Designing a minibinder for a NIPSNAP domain

The target is a NIPSNAP domain-containing protein from Gammaproteobacteria, possibly one domain of a longer chain. Its binding site spans helices, an exposed strand and nearby loops.

Target sequence: MIDELREYQFTTQAWEKYWGLFESLCLPIRGDEYGKLQGMWQERVGDKVTFRHIWRYDSLDERARLRGELIKVDAWRESFLPQAAPQVSKQFLQVLTPKLETNLDSLAPVRYLHVYRCPTGKAGAVIQQISTAIAQERVQVCGLWATEFSDPNQVVVMGPNAEAPPVDIQSSLVIETRTLKPLGIQAA

Starting minibinder: MSDDDQYAETEREDGHLYIQVNGRRWRLDDSNIFPDVYYDKGHWRVQKESADSFRIFRLEELEEL

A model of the two together, with the target as the first chain:
């Protein structure tokens, strides 16, 4: 089982058009038949909008099969893609392994993304320390992921608090924190 | 994969789509749809979609800039 994190960048005007299309076409077309939506968020810094969305698949092979079926849907091929795709300025994809059980409801409280850029070989220890802190109720975390590709030294955390879960790693690590605004159903 | 690998990214610049992986660069001129670029089974892969086609192939099948 994998979670694909998709990250798209836009200008404000392109974002407004893209989001309208995503909500009115993408979501109804895909439902839960072409990957299972885990959440959707925006981040705004000046005129740059970053849209993050997570889709769950049984495997990368199943993702490939389902993406191939999606392009056969007339409304996707003829209405959504031609209008939406030109709006995107930049795209990143990550393949993640979830370390917590998650769904739309469990991710609804998310307001912050924390990316731990770990020293070589330390991502497992970071995951273990955060998992222990969750089990001991010392931190509140809604999502915890290992990064499979492209950088296996990254740990991804989503939660309701601006302070990233603390870790005790003797080597230096970098934590990047982003403020997220939930979108769509989870924003309600 | 080594821990020095960069993210694969796709961007639009001057009317063209570009794929960048680990400091190497490829250009896609015949589509407004961003390809999906991801690592699987020992290779970087490109998922290219158009109105009438769907292909997944190894990144090295494209000519590098």
């Amino acid at each position: 089982m994998i979670d694909e994190l998709r990250e798209y960048q836009f200008t404000t005007q392109a974002w407004e058009k893209y989001w309208g299309l995503f909500e009115s076409l993408c979501l109804p077309i895909r439902g839960d038949e072409y990957g299972k939506l885990q959440g959707m968020w925006q981040e705004r810094v000046g005129d740059k909008v970053t849209f993050r969305h997570i889709w769950r698949y049984d495997s990368l092979d199943e993702r490939a099969r389902l993406r191939g079926e999606l392009i056969k849907v007339d409304a996707w091929r003829e209405s959504f893609l031609p209008q939406a795709a030109p709006q995107v300025s930049k795209q990143f994809l990550q393949v993640l392994t979830p370390k917590l059980e998650t769904n739309l409801d469990s991710l609804a409280p998310v307001r912050y993304l924390h990316v731990y850029r770990c020293p070589t070989g330390k991502a497992g220890a970071v995951i273990q320390q955060i998992s222990t802190a969750i089990a001991q109720e010392r931190v509140q975390v809604c999502g915890l992921w290992a990064t499979e590709f492209s950088d296996p030294n990254q740990v991804v955390v989503m939660g309701p608090n601006a302070e990233a879960p603390p870790v005790d790693i003797q080597s230096s690590l970098v934590i990047e924190t982003r403020t997220l605004k939930p979108l769509g159903i989870q924003a309600a | 994969m080594s821990d020095d690998d960069q993210y694969a990214e796709t961007e639009r610049e001057d009317g063209h789509l570009y794929i960048q992986v680990n400091g190497r660069r490829w250009r896609l001129d015949d589509s407004n749809i961003f390809p999906d670029v991801y690592y699987d089974k020992g290779h970087w892969r490109v998922q290219k979609e158009s109105a009438d086609s769907f292909r997944i192939f190894r990144l090295e099948e494209l000519e590098e800039l």

Target R6, R63 and R67 form a positive cluster, target S89 to L93 offer a strand to pair with, and target L60, I71, L81 and F149 provide nonpolar surface. All structures and outcomes here are computational predictions, untested by experiment. Each variant carries swaps in the binder and is compared with the parent sequence, the best design so far.

What does Q47W/F54L/I56W do? Binder Q47 hydrogen-bonds to target R63, F54 lies against target R67, G68 and I71, and I56 touches target A64.

Result: The modelled interface deteriorates sharply, with no reliable placement of the binder. Tryptophans may crowd the helix, while leucine covers less of it than phenylalanine.

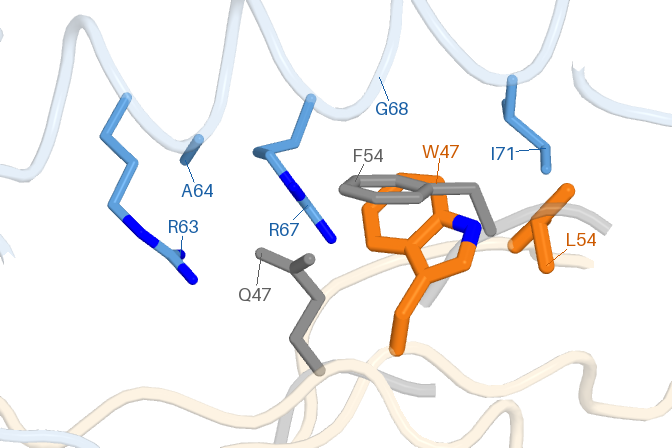
F54L and Q47W overlaid near target R63, R67 and I71, with old side chains gray, new ones orange and target residues blue. Each close-up shows one of several predicted models, with close polar atoms joined by dashes; only those that persist from model to model count as bonds in the text.

How does D3L/F34P/E49L fare? Binder D3 has no stable contact, F34 rests on target V88, K90 and Q91, and E49 forms a salt bridge with target R67.

Result: It ranks far worse and finds no dependable pose. Proline may distort the binder strand, and leucine cannot pair with arginine's charge.

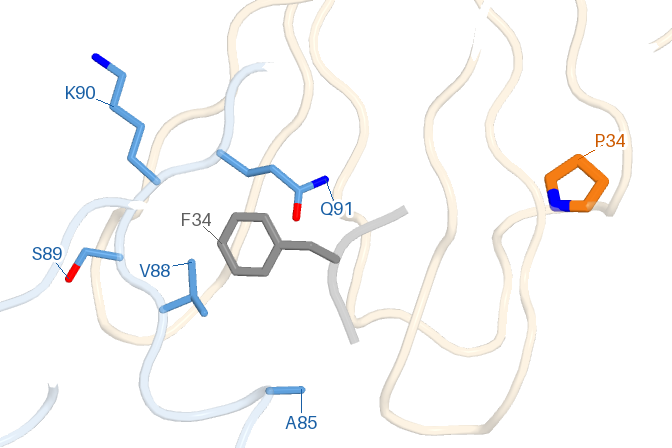
F34P overlaid near target V88, K90 and Q91.

What follows from Y7L/R12K/F34E? Binder Y7 touches target F92, R12 hydrogen-bonds to the backbone of target A85 and V88, and F34 sits beside target V88.

Result: Predicted binding is much weaker, and the pose is uncertain. Lysine probably cannot reproduce arginine's spread of hydrogen bonds, and glutamate puts charge where a ring was packed.

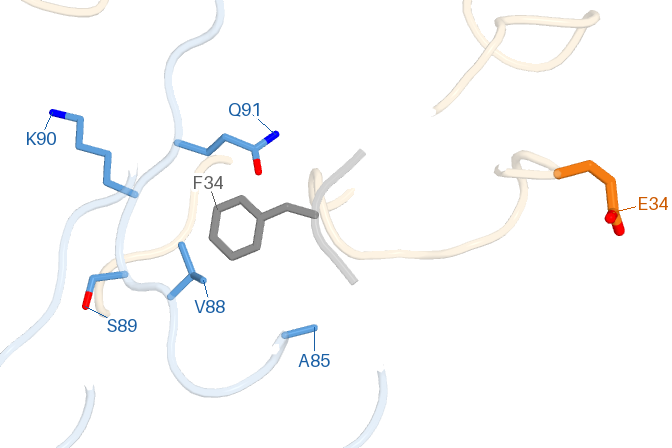
F34E overlaid near target A85, V88 and Q91.

Does A8R/D36H/V37E change the fit? Binder D36 forms salt bridges with target R6, R63 and R67. Binder A8 only grazes target Q91, F92 and S150, and V37 grazes target L93.

Result: The modelled interface deteriorates badly, leaving no clear pose. Losing the negative charge amid the arginines is a plausible cause, though the other swaps may contribute.

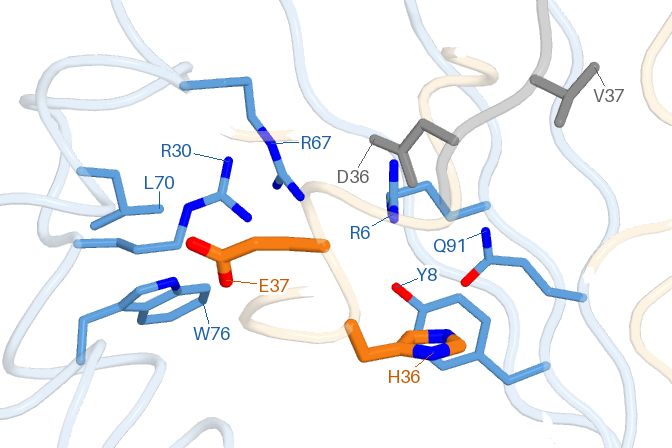
D36H and V37E overlaid near target R6, R67 and Q91.

How does D36L/D52I/I56F compare? Besides its salt bridges, binder D36 hydrogen-bonds to target Q91 and touches target L93. Binder D52 brushes target R77, and I56 meets target A64.

Result: The swaps are expected to reduce affinity greatly, and docking is unreliable. Leucine resembles aspartate in shape but would leave the arginines without their partner.

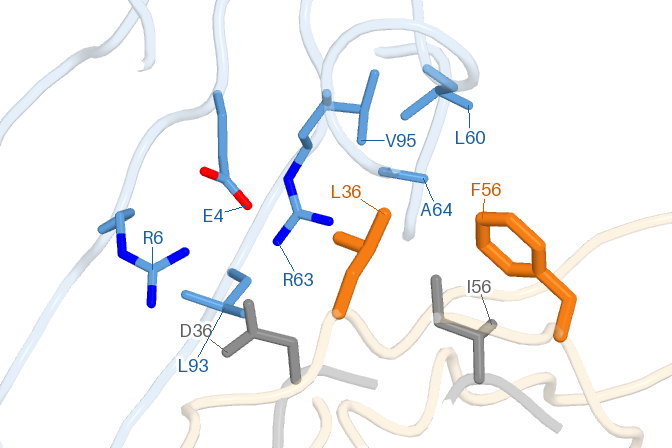
D36L and I56F near target R6, R63, A64 and L93.

What happens with P35N/E49R/I56L? The backbone of binder P35 hydrogen-bonds to target Q91, E49 pairs with target R67, and I56 contacts target A64.

Result: This variant ranks far worse, with no settled pose. Reversing the charge at 49 probably turns attraction to target R67 into repulsion.

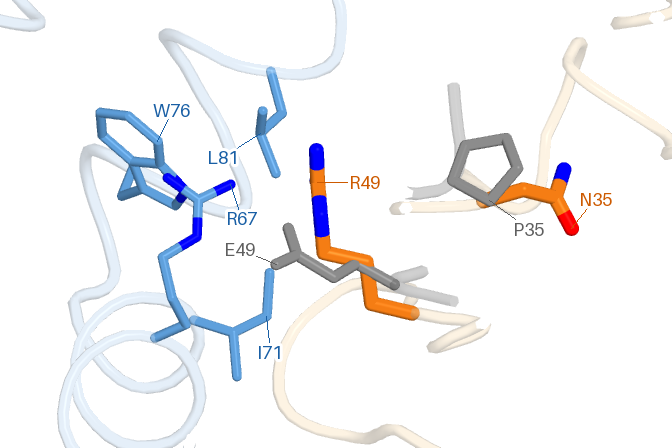
E49R and P35N overlaid near target R67, I71 and L81.

What is the effect of Y39F/Q47D/A51P? Binder Y39 leans on target F149, Q47 meets target R63 and R67, and A51 hydrogen-bonds through its backbone to target R77.

Result: The binder is predicted to bind far more weakly and cannot be placed with confidence. The contacts offer no clear explanation, since a ring remains at 39 and aspartate might seem suited to nearby arginines.

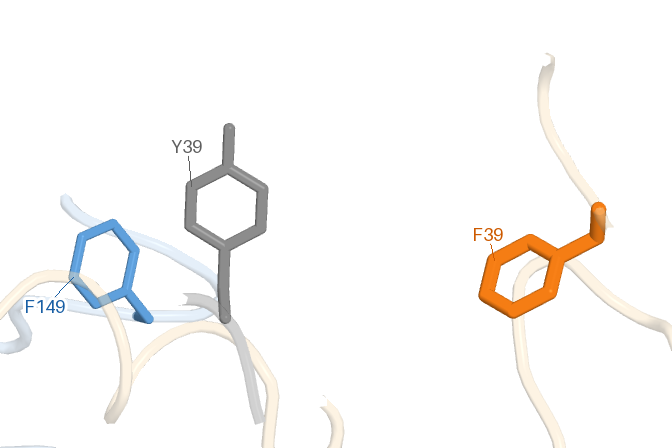
Y39F overlaid near target F149.

Where does M1N/R12A/E49Q rank? Binder M1 has no steady partner, R12 reaches target A85, P86 and V88, and E49 pairs with target R67.

Result: It ranks far below the parent sequence, its pose unresolved. Alanine has no side-chain hydrogen bonds to offer and glutamine has no charge, so either loss could matter.

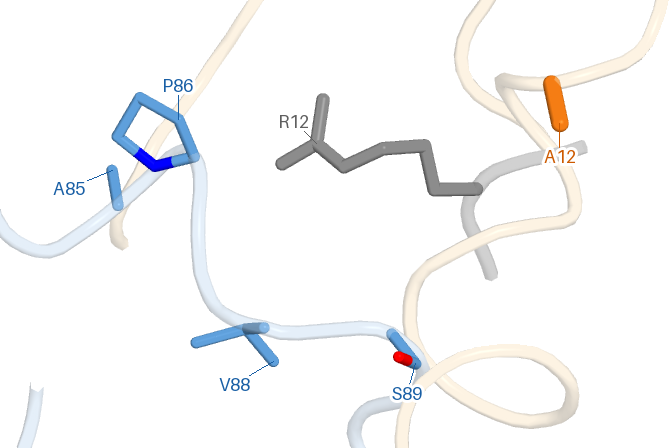
R12A overlaid near target A85, P86 and V88.

What does E11N/Y39L/W44H bring? Binder E11 lies along target K90, Y39 contacts target F149, and W44 has no consistent target contact.

Result: A large deterioration leaves the modelled interface undefined. The smaller side chains may cover target K90 and F149 poorly, and replacing tryptophan could disturb the binder's own fold.

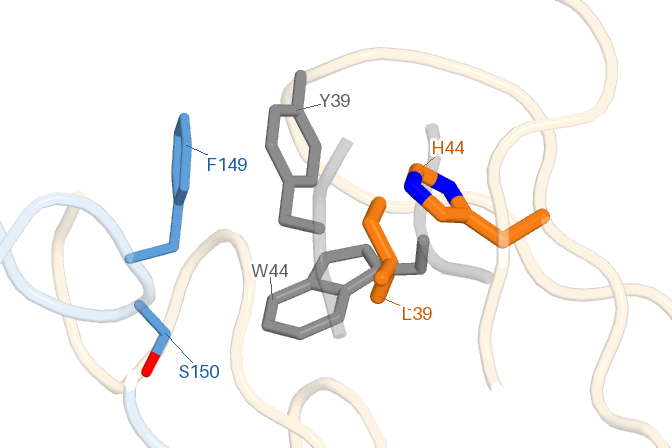
Y39L and W44H overlaid near target F149 and S150.

How does R12Q/Y38I/A51N perform? Binder R12 bonds to the backbone of target A85 and V88, Y38 skims target L60 and R63, and A51 touches target R77.

Result: Expected affinity falls steeply, and no convincing pose emerges. Glutamine can donate hydrogen bonds but may lack arginine's reach.

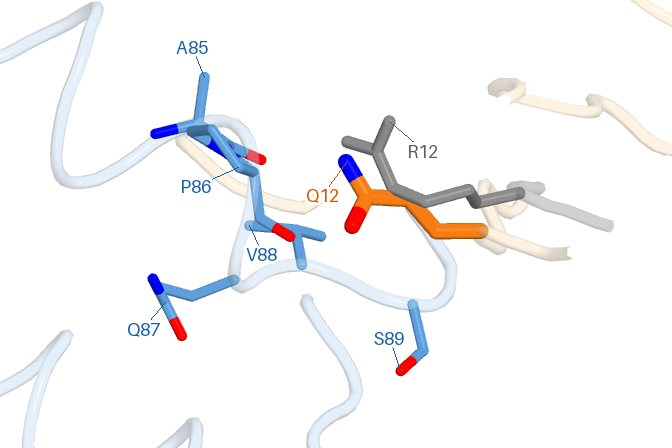
R12Q overlaid near target A85, P86 and V88.

What about D3S/D36N/E49R? Binder D3 has no lasting contact, whereas D36 and E49 both form salt bridges with target R67.

Result: The variant ranks far worse, without a trustworthy pose. Asparagine keeps aspartate's shape but drops its charge, and the added arginine probably compounds the mismatch with this positive patch.

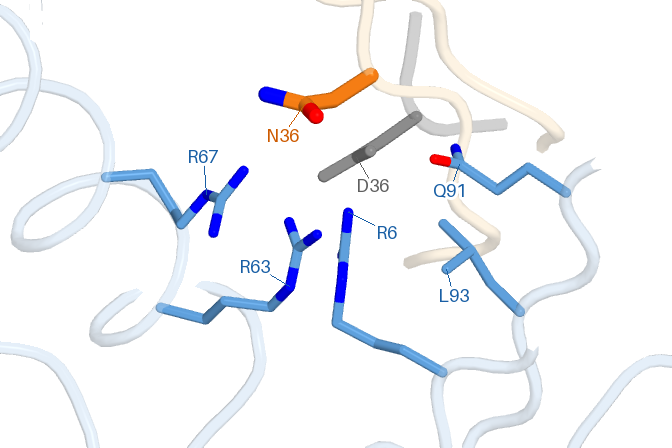
D36N overlaid near target R6, R63 and R67.

What comes of E11A/F34Y/D36Q? Binder E11 and F34 both touch target K90, and D36 sits in the target's arginine cluster.

Result: Much weaker binding is predicted, with the placement uncertain. Neutralizing D36 is again a suspect, though tyrosine's hydroxyl may also fit poorly at 34.

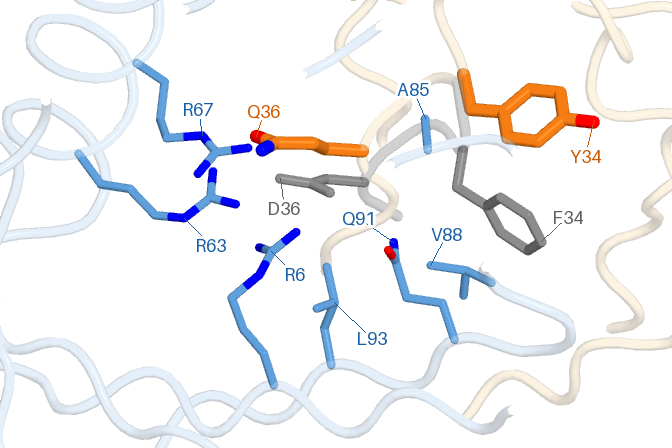
F34Y and D36Q overlaid near target R6, R63, V88 and Q91.

How does D36E/E49Q/F54S turn out? Binder D36 and E49 pair with target arginines, and F54 covers target R67, G68 and I71.

Result: The modelled interface deteriorates severely and has no firm pose. Glutamate keeps the charge at 36 but may be too long. The lost charge at 49 or the missing ring at 54 could equally be responsible.

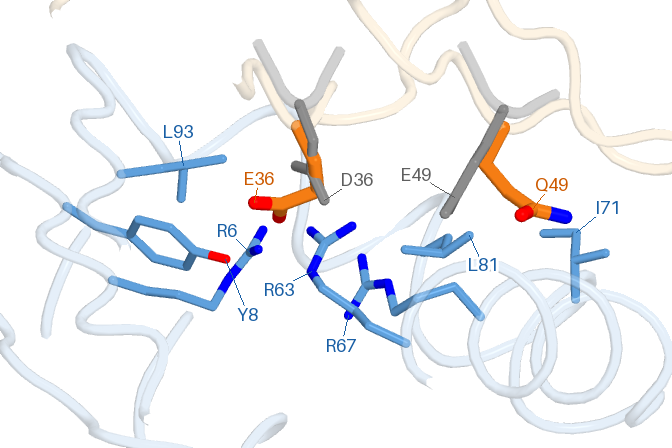
D36E and E49Q overlaid near target R6, R63 and R67.

What does D3E/Q6L/A51P do? Binder D3 has no regular partner, while Q6 and A51 make backbone hydrogen bonds to target S150 and R77, respectively.

Result: It ranks far worse and lacks a reliable pose. The contacts do not explain this, as backbone bonds need not depend on the side chain.

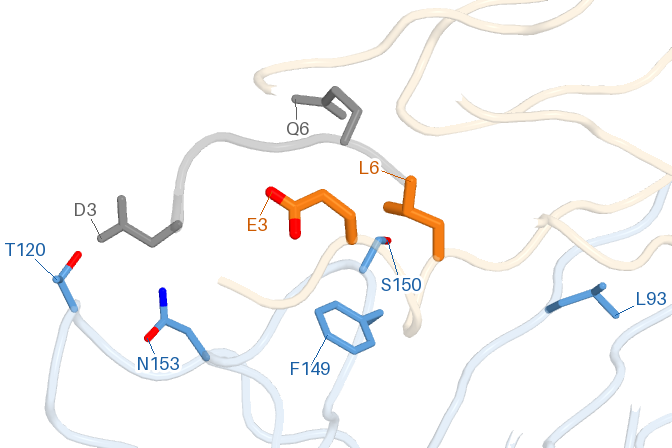
Q6L and D3E overlaid near target F149, S150 and N153.

How does Q20Y/D40H/A51P fare? Binder Q20 has no stable target contact, D40 touches target L60 close to the like charge of target D61, and A51 meets target R77.

Result: It is predicted to bind more tightly and becomes the parent sequence. H40 keeps the L60 contact and hydrogen-bonds to target D61, plausibly replacing repulsion with attraction. P51 retains the R77 contacts, and Y20 makes no steady ones. A51P also appeared in variants that ranked far worse, so proline is tolerated here without being a demonstrated gain.

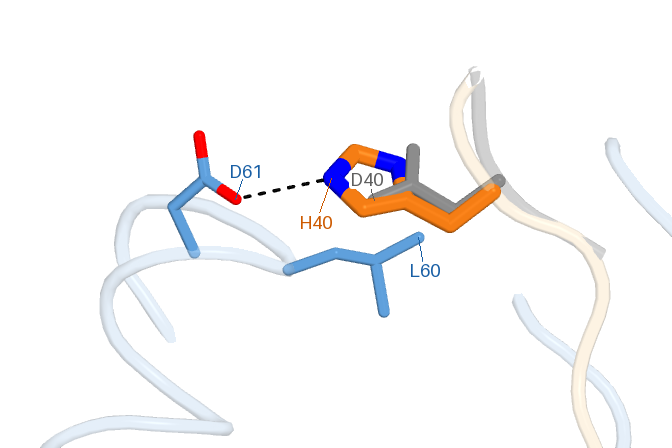
D40H near target L60 and D61.

What happens with M1L/Q6I/P35V? In the new parent sequence, binder M1 just brushes target R117, Q6 grazes target S150, and the P35 backbone hydrogen-bonds to target Q91.

Result: The modelled interface improves greatly, and these swaps are carried forward. L1 now packs against target R117 and I6 against target S150, while V35 keeps the backbone bond. Binder E49 gains packing with target R67, and P51 with target L81. Binder F34 leaves target V88 and Q91, and Q47 loses its bond to target R63.

Valine favors strands and may regularize this one, while the nonpolar side chains may seat the N-terminal loop better. No swap is isolated, and the earlier Q6L variant cautions against crediting hydrophobicity alone.

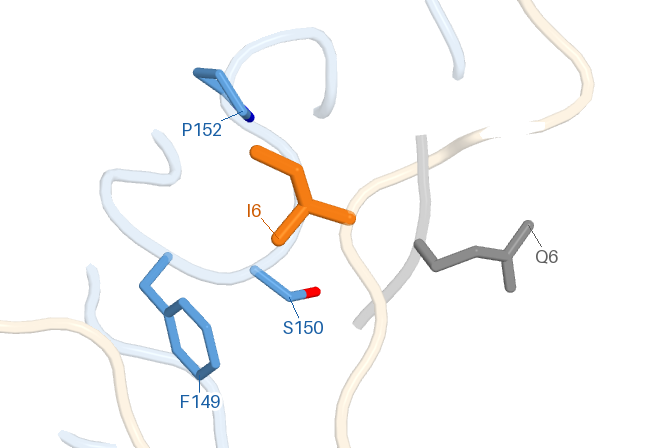
Q6I near target F149, S150 and P152.

What is the effect of D5A/I33V/S53G? Binder D5 has no steady contact, I33 skims target L81 and A85, and S53 skims target I71.

Result: The ranking is essentially unchanged, so the parent sequence stays. A5 touches target D151, binder S2 hydrogen-bonds to target N153, and binder D4 meets target P152. V33 and G53 remain marginal. These added contacts lie at the rim and apparently contribute little on balance.

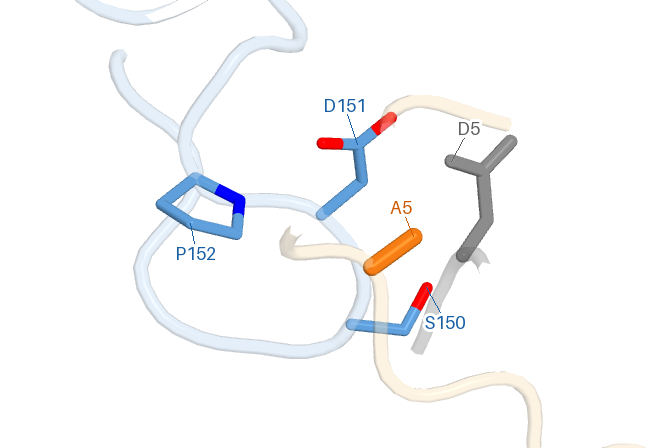
D5A near target S150, D151 and P152.

How does R12K/F34V/H40A compare? Binder R12 bonds to the backbone of target A85 and V88, F34 now nestles against target Y8, L81 and A85, and H40 meets target L60 and D61.

Result: The swaps are expected to reduce affinity sharply, with no dependable pose, and are discarded. Valine probably underfills the ring's space, alanine cannot bond to D61, and lysine may again substitute poorly for arginine.

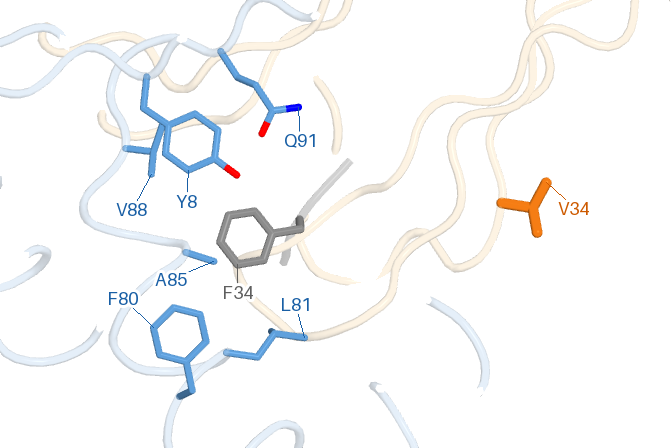
F34V overlaid near target Y8, L81 and A85.

The best design overall carries M1L/Q6I/Q20Y/P35V/D40H/A51P. It ranks far better than the start and has a confidently predicted interface.

Final sequence: LSDDDIYAETEREDGHLYIYVNGRRWRLDDSNIFVDVYYHKGHWRVQKESPDSFRIFRLEELEEL

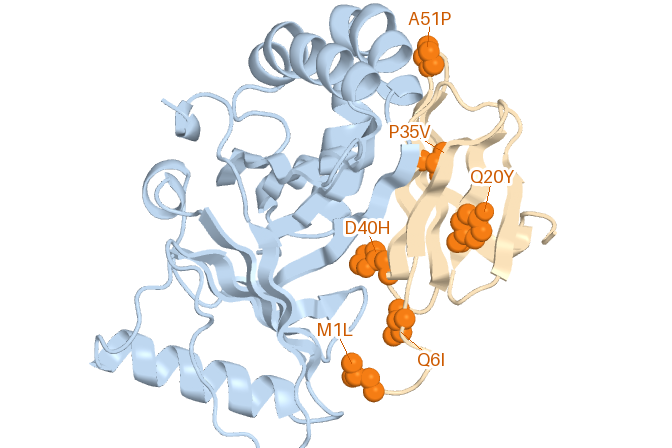
The final complex, with the target pale blue, the binder pale orange and side chains that differ from the start as orange spheres.

The predictions favor a binder that pairs its backbone with target S89 and Q91 through positions 10, 12 and 35. They favor aspartate at binder 36 amid target R6, R63 and R67, glutamate at 49 beside target R67, and arginine at 12 reaching the backbone of target A85 and V88. Aromatic rings suit binder 34 against target Y8, L81 and A85, 54 against target G68 and I71, and 39 against target F149.

Near target D61, the models prefer a hydrogen-bonding histidine at binder 40, alongside the salt bridge from binder K41. Leucine at 1, isoleucine at 6 and valine at 35 are favored as a set. The predictions argue against removing or reversing the negative charges facing the arginines, shortening R12, or giving up the rings at 34 and 54. Because swaps always came in groups, each preference remains an inference.